Scientist: The target is a high-potential iron-sulfur protein from Endozoicomonas: MDRRKFMQLGMACSLIPLISLDSAAETAPTGEVEEDETQAKALNYVRKASDAKDNPKYKEGNTCNNCMFFEPTKNNGCTLFAGRRVEQGGWCAAWNPKPA

The starting binder is a nanobody, numbered sequentially along its chain: EVQLLESGGGEVQPGGSLRLSCAASGFTSSNSVSSWYRQAPGKQREWVSIIIGSTFAAYAESVKGRFTISRDNAKNTLYLQMSSLRAEDTAVYYCARIVESREDGRYYYEQYWGQGTLVTVKP

Backbone model:
Amino acid sequence: MDRRKFMQLGMACSLIPLISLDSAAETAPTGEVEEDETQAKALNYVRKASDAKDNPKYKEGNTCNNCMFFEPTKNNGCTLFAGRRVEQGGWCAAWNPKPA
Amino acid sequence: EVQLLESGGGEVQPGGSLRLSCAASGFTSSNSVSSWYRQAPGKQREWVSIIIGSTFAAYAESVKGRFTISRDNAKNTLYLQMSSLRAEDTAVYYCARIVESREDGRYYYEQYWGQGTLVTVKP
């Protein structure tokens, strides 16, 4: 049999990833956040931060790239959208700076 | 161990009110992000509301003005006050909390789910 079978069995002792996937993956992120989605509208998400310049919460320089909820190592996911991908140059009204 | 426990679901007439609760244990965080989702039979789970910190809240358009999300940090409990309930609000309601974790010197945010509480609005 091939190595996929042995590697799967050999890694079965670390069931934490499988258990975490079953529990935390309650749906692994599969897509990019669209601006017209219900949650994206509610958070005023825009793919280009300059489109938010008239929003009173917007400040120049604030983008997903420097937001505390942005995870560039997880396919540019945002935790506010259940890990779904956002534009790093985007912005939303829930923006907060990365912790110091 | 993080645990989330929803309560407050039940049967209600159209126009009625319910308050859902979600008690959390195994962590506390002033910066936690908390959400409500719901899933009607045969449908995809949909986002309902989110609260971030103490002052930012947002709602799905279908529930705006009827539902209010809130939290009690002393009790580590999330609430959803539902009023003017309609048949289309019938669903299993889930709370979700984002918990900060650190591994290998990196920050991770993990989302945890409760088991759900059923809300039935009778026609």

Where do they meet?

Colleague: Every structure and binding outcome here is computed, not measured. Binder Trp47 rests against the target's helical Thr38, Gln39 and Ala42. The binder's CDR loops cover nearby Leu43 and target loop residues including Met68, Phe69, Thr79, Leu80, Ala93 and Ala94.

Scientist: In CDR2, Ile50 grazes target Gln39, Leu43 and Leu80, and Tyr59 grazes Ala42. Is I50T with Y59V favourable for binding?

Colleague: Unfavourable, by prediction. The candidate has no reliable pose, so contacts cannot explain why.

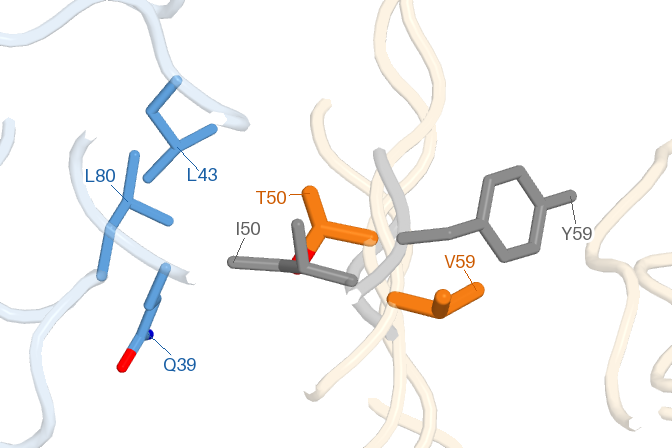
I50T and Y59V near target Gln39, Leu43 and Leu80, with old side chains gray, new ones orange and target residues blue. Here and below, any dashes link polar atoms that lie close in one sampled model; only those that persist from model to model count as bonds in the text.

Scientist: Binder Ile52 touches target Leu80, and Ala58 touches Ala42. What do I52L and A58I do?

Colleague: They impair predicted binding, and the placement is uncertain. Altered branching and extra bulk may fit poorly.

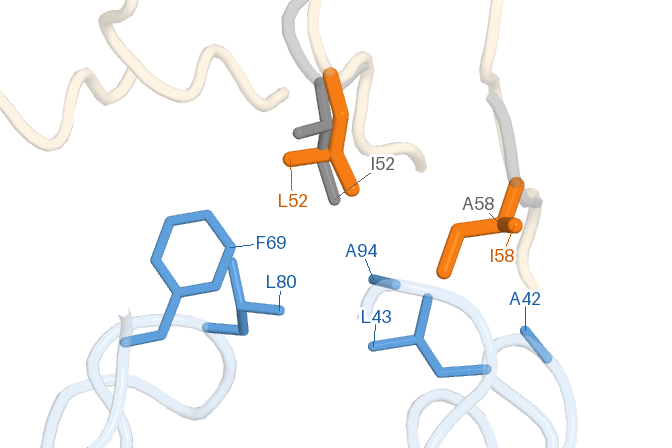
I52L and A58I laid onto the earlier pose, near target Ala42, Leu43, Phe69 and Leu80.

Scientist: Is A58V with Y109I an improvement? In CDR3, Tyr109 lies against target Met68 and Thr79 and makes a backbone hydrogen bond to Glu71.

Colleague: No; modelled binding is about the same. In a shifted pose, Val58 reaches target Leu43 as well as Ala42, while Ile109 only brushes Met68 and Glu71. Gains and losses may cancel.

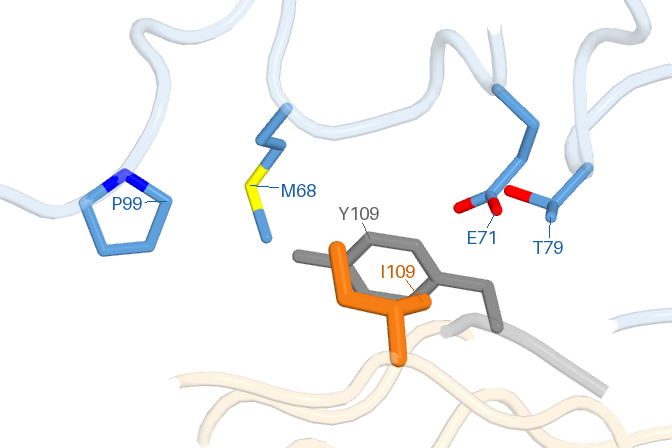
Y109I near target Met68, Glu71 and Thr79.

Scientist: Binder Tyr108 contacts target Lys74, while Gln111 skims Thr79 and Ala82. Are Y108D and Q111F favourable?

Colleague: They look neutral in the prediction. The binder shifts, Phe111 settles on target Ala82, and Asp108 hardly reaches Lys74, perhaps an even trade.

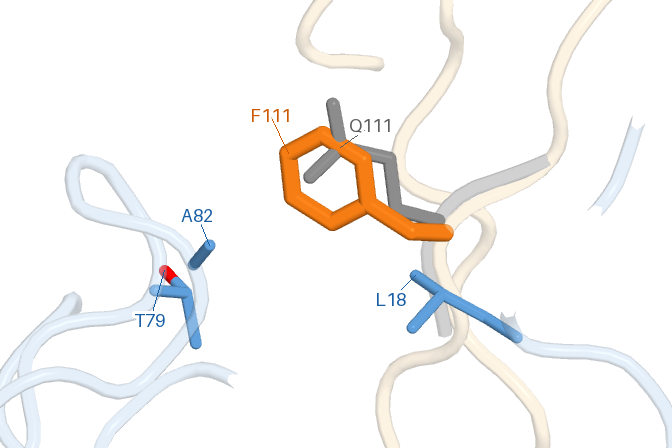
Q111F near target Thr79 and Ala82, with the old binder laid onto the new pose.

Scientist: What do V33F and F56W do? Val33 in CDR1 meets target Phe69 and Leu80; Phe56 in CDR2 meets Leu43, Ala93 and Ala94.

Colleague: They weaken computed binding, and no dependable pose emerges. Larger rings might crowd places that are already filled.

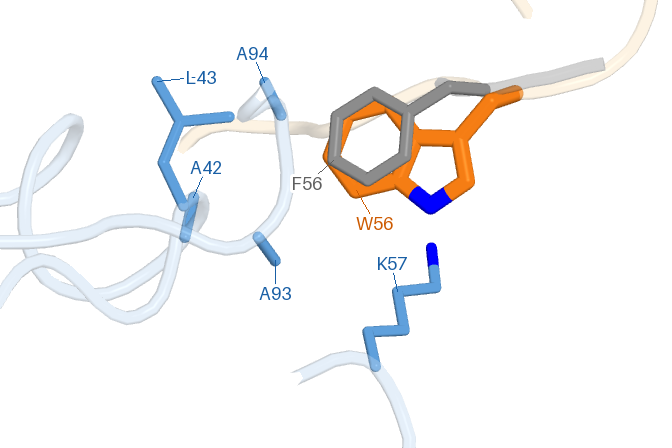
F56W laid onto the earlier pose, near target Leu43, Ala93 and Ala94.

Scientist: Binder Gly53 has no steady contact, and Tyr109 still sits on target Met68 and Thr79. Is G53L with Y109L an improvement?

Colleague: Yes, a predicted improvement, and this candidate replaces the start as the current lead. Leu53 reaches target Asn96, while Leu109 keeps Met68 and Thr79 and adds Phe69. The added packing from either edit may outweigh the lost hydrogen bond to Glu71.

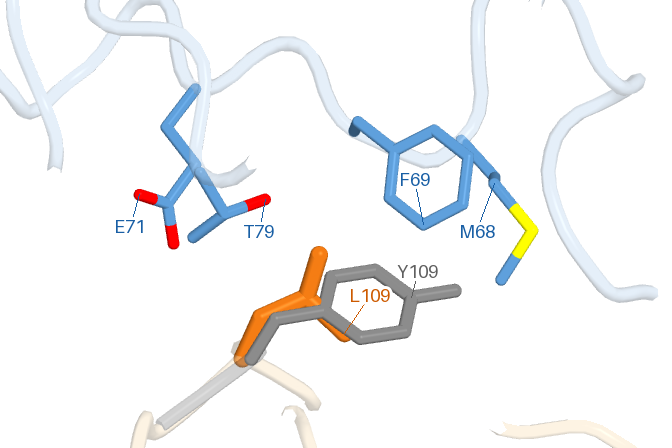
Y109L near target Met68, Phe69 and Thr79, with the old binder laid onto the new pose.

Scientist: Binder Phe56 now contacts target Leu43, Lys57 and Ala93, and Gln111 skims Thr79 and Ala82. Are F56I and Q111D favourable?

Colleague: Strongly unfavourable in the model, with no trustworthy pose. Losing the ring or adding a charge could be responsible.

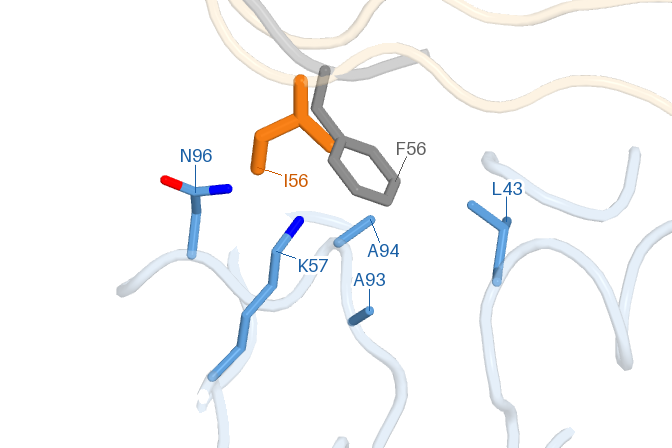
F56I near target Leu43, Lys57 and Ala93.

Scientist: What about F56T with L109I, replacing that same ring and the leucine against target Met68, Phe69 and Thr79?

Colleague: The pair impairs predicted binding. The binder moves, Thr56 merely grazes target Lys57, and Ile109 contacts Glu71 and Thr79. Both positions give up hydrophobic partners, a likely cost.

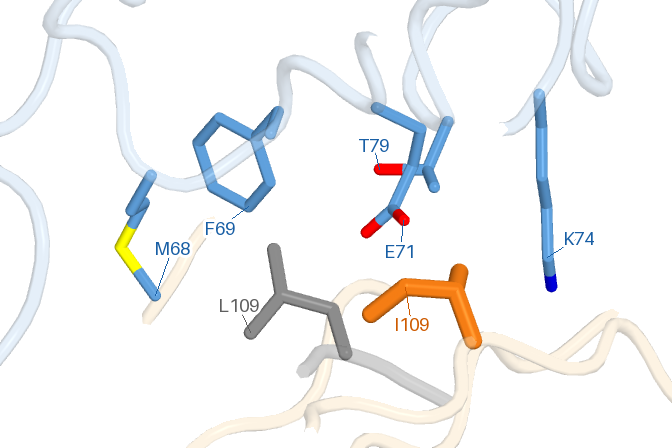
L109I near target Met68, Phe69, Glu71 and Thr79.

Scientist: Binder Ala58 rests on target Ala42, and Glu100 brushes target Pro99. Do A58W and E100F improve things?

Colleague: No, they are a computed regression. Trp58 covers target Leu43, Ala93 and Ala94, and Phe100 meets Met68 and Pro99. But the pose shifts, and binder Phe56 loses Leu43, Lys57 and Ala93. The tryptophan seems to displace it, so new contacts need not mean a better fit.

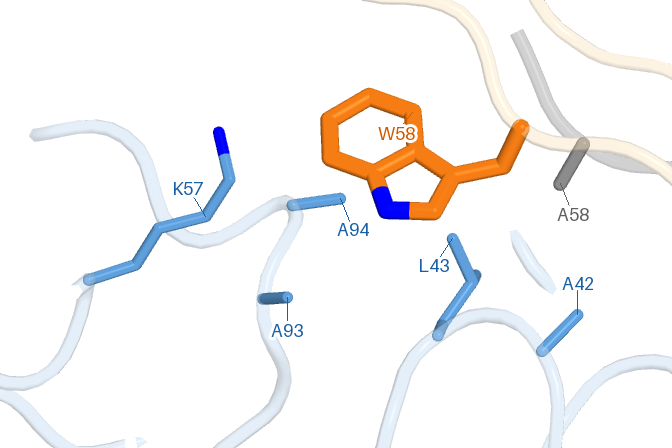
A58W near target Ala42, Leu43, Ala93 and Ala94.

Scientist: Binder Ile52 now touches target Phe69 and Ala94, while binder Val99 has no steady partner. Are I52V and V99T favourable?

Colleague: Favourable, by prediction, and both join the current lead. Val52 keeps those partners and Thr99 still has none. The pose adjusts and binder Phe56 gains target Ala94, so the smaller valine may let the loop seat better.

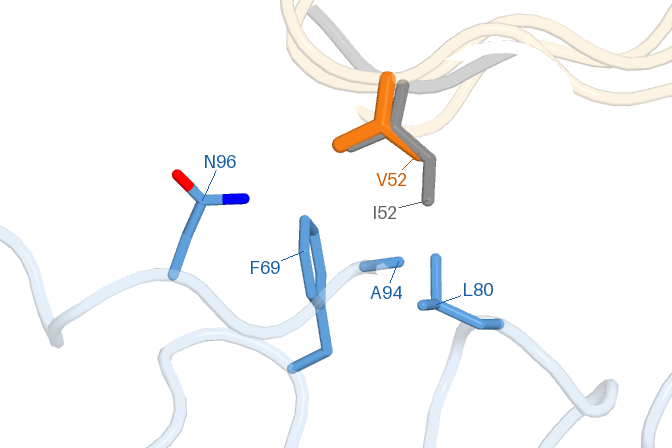
I52V near target Phe69, Leu80 and Ala94.

Scientist: What do T55D and I98V do? Binder Thr55 makes no lasting contact, and Ile98 leans on target Thr79.

Colleague: They enhance modelled binding and are carried forward. Asp55 stays unengaged and Val98 keeps target Thr79. The benefit may be indirect: a shift brings binder Ile50 onto target Leu80 and Leu109 onto Glu71, though binder Glu100 leaves Pro99.

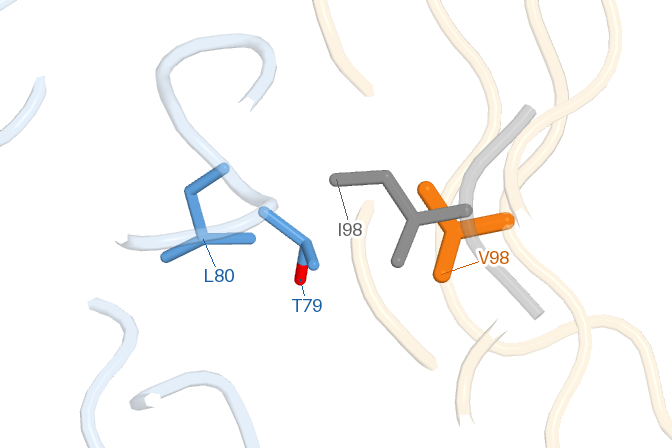
I98V near target Thr79 and Leu80.

Scientist: Binder Phe56 now spans target Leu43, Lys57, Ala93 and Ala94, and Arg102 hydrogen-bonds to the backbone of target Ala100. Is F56L with R102K an improvement?

Colleague: No, a large predicted regression. Leu56 retains only target Ala93, and Lys102 loses the hydrogen bond. Leucine is hydrophobic too, but apparently cannot cover what the flat ring does.

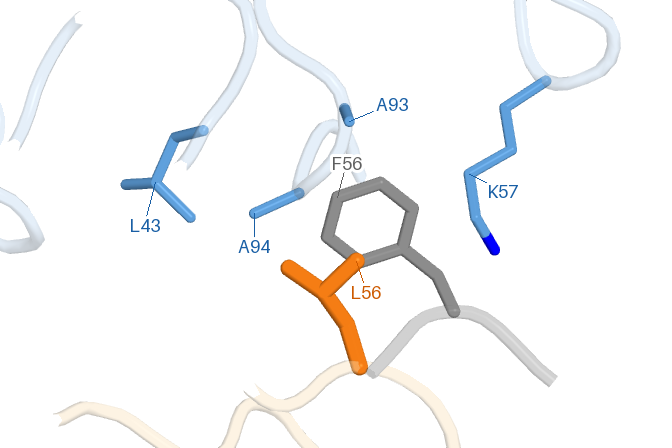
F56L near target Leu43, Lys57, Ala93 and Ala94.

Scientist: Are F56E and V98Q favourable? They replace that ring and the valine on target Thr79.

Colleague: Very unfavourable, as computed, and the candidate cannot be placed with confidence. Polar side chains probably pay to shed water where nonpolar ones pack readily.

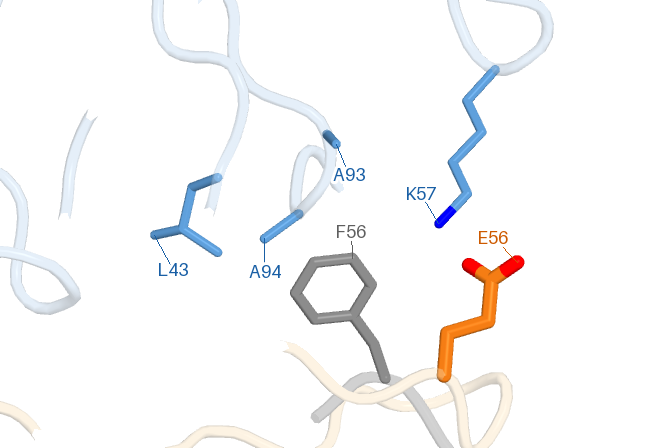
F56E near target Leu43, Lys57, Ala93 and Ala94.

Scientist: Binder Ser32 only brushes target Met68 and Phe69, and Ser54 has no stable contact. What do S32L and S54E do?

Colleague: They enhance predicted binding and enter the current lead. Leu32 lies against target Met68 and binder Leu53 gains Phe69, although Arg102 loses its hydrogen bond. Glu54 finds no steady partner, so fuller hydrophobic packing is the likelier explanation, though neither edit appears alone.

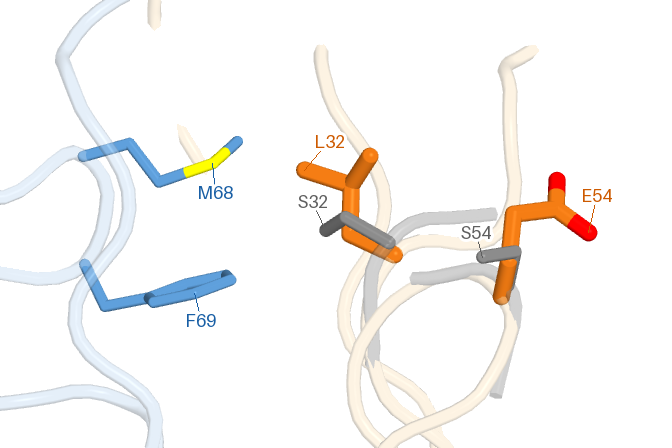
S32L and S54E with target Met68 and Phe69.

Scientist: Binder Val52 contacts target Phe69, Leu80 and Ala94; Leu53 contacts Met68, Phe69 and Asn96. Is V52I with L53F an improvement?

Colleague: No, a modelled regression. Phe53 keeps the same partners, but the pose shifts, Ile52 loses target Ala94, and binder Leu109 loses Glu71. Extra bulk may unseat the loop.

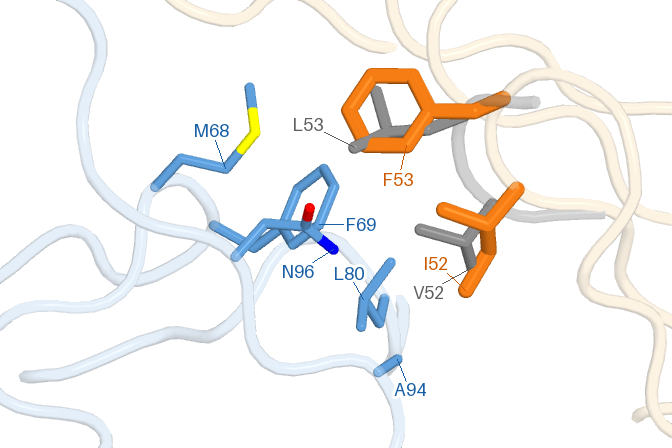
V52I and L53F near target Met68, Phe69, Leu80, Ala94 and Asn96.

Scientist: Are I50V and F56Q favourable? Binder Ile50 rests on target Leu80, and Phe56 holds its patch around Leu43 and Ala93.

Colleague: Strongly unfavourable in the prediction. Val50 just grazes target Leu43, and Gln56 skims Lys57, Ala93 and Ala94. Binder Trp47, Val52 and Leu53 also lose contacts as the pose moves, suggesting that the loosening spreads.

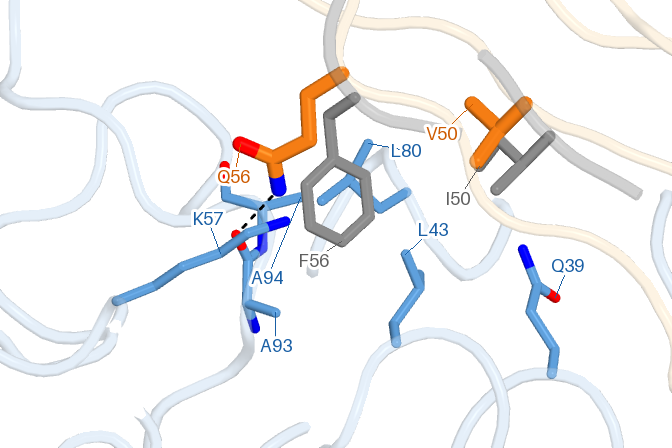
F56Q and I50V near target Leu43, Lys57, Leu80, Ala93 and Ala94.

Scientist: Binder Ala58 sits on target Ala42, and Leu109 on Phe69, Glu71 and Thr79. What do A58M and L109S do?

Colleague: They greatly impair computed binding. The pose shifts, Met58 keeps target Ala42, and Ser109 trades the leucine's packing for hydrogen bonds to Glu71. Those probably repay little, since water competes for them.

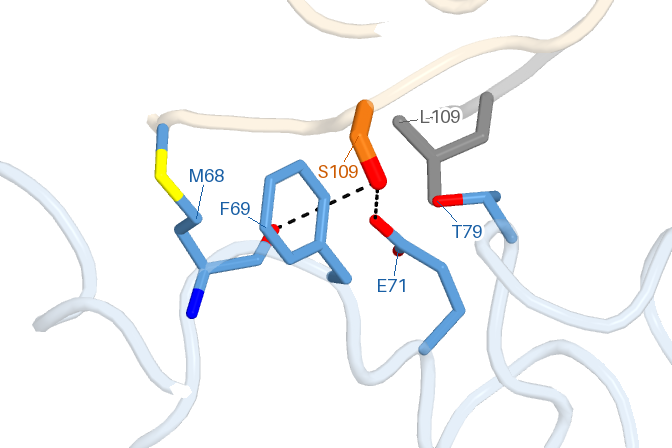
L109S near target Phe69, Glu71 and Thr79.

Scientist: Neither Ser30 nor Glu100 in the current lead steadily touches the target. Is S30P with E100L an improvement?

Colleague: No; predicted binding is neither better nor worse. Pro30 stays unengaged, while Leu100 reaches target Pro99 and binder Leu32 gains Phe69 in a shifted pose. The contacts don't explain the lack of benefit.

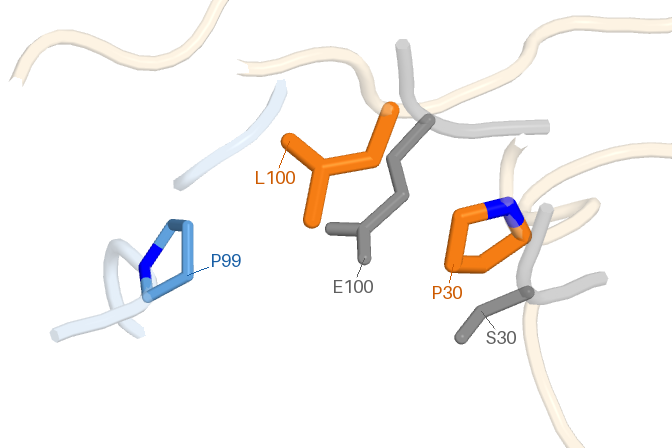
E100L and S30P with target Pro99.

Scientist: Which design is best overall?

Colleague: The one carrying S32L, I52V, G53L, S54E, T55D, I98V, V99T and Y109L. Its interface is confidently modelled, and it is predicted to bind far better than the start: EVQLLESGGGEVQPGGSLRLSCAASGFTSSNLVSSWYRQAPGKQREWVSIIVLEDFAAYAESVKGRFTISRDNAKNTLYLQMSSLRAEDTAVYYCARVTESREDGRYYLEQYWGQGTLVTVKP

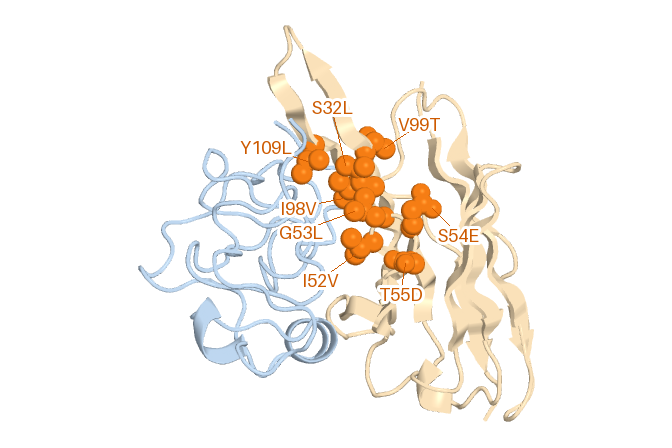
The final complex, with the target pale blue, the binder pale orange and side chains that differ from the start as orange spheres.

Scientist: So what does this target want from a binder?

Colleague: The predictions favour closely fitted hydrophobic packing, though paired edits leave individual credit uncertain. Keep binder Phe56 across target Leu43, Lys57, Ala93 and Ala94, since every candidate replacing it fares worse. Leucines at binder positions 32, 53 and 109 suit the surface around target Met68 and Phe69. Compact valines at 33, 52 and 98, together with Ile50, cover target Phe69, Thr79 and Leu80, while binder Trp47 and a small Ala58 face the helix.

The predictions discourage extra bulk at 52 and 53, large residues at 58, and swapping packed side chains for polar ones, even to gain hydrogen bonds. The acidic edits that are carried forward, at 54 and 55, sit where the binder makes no steady contact.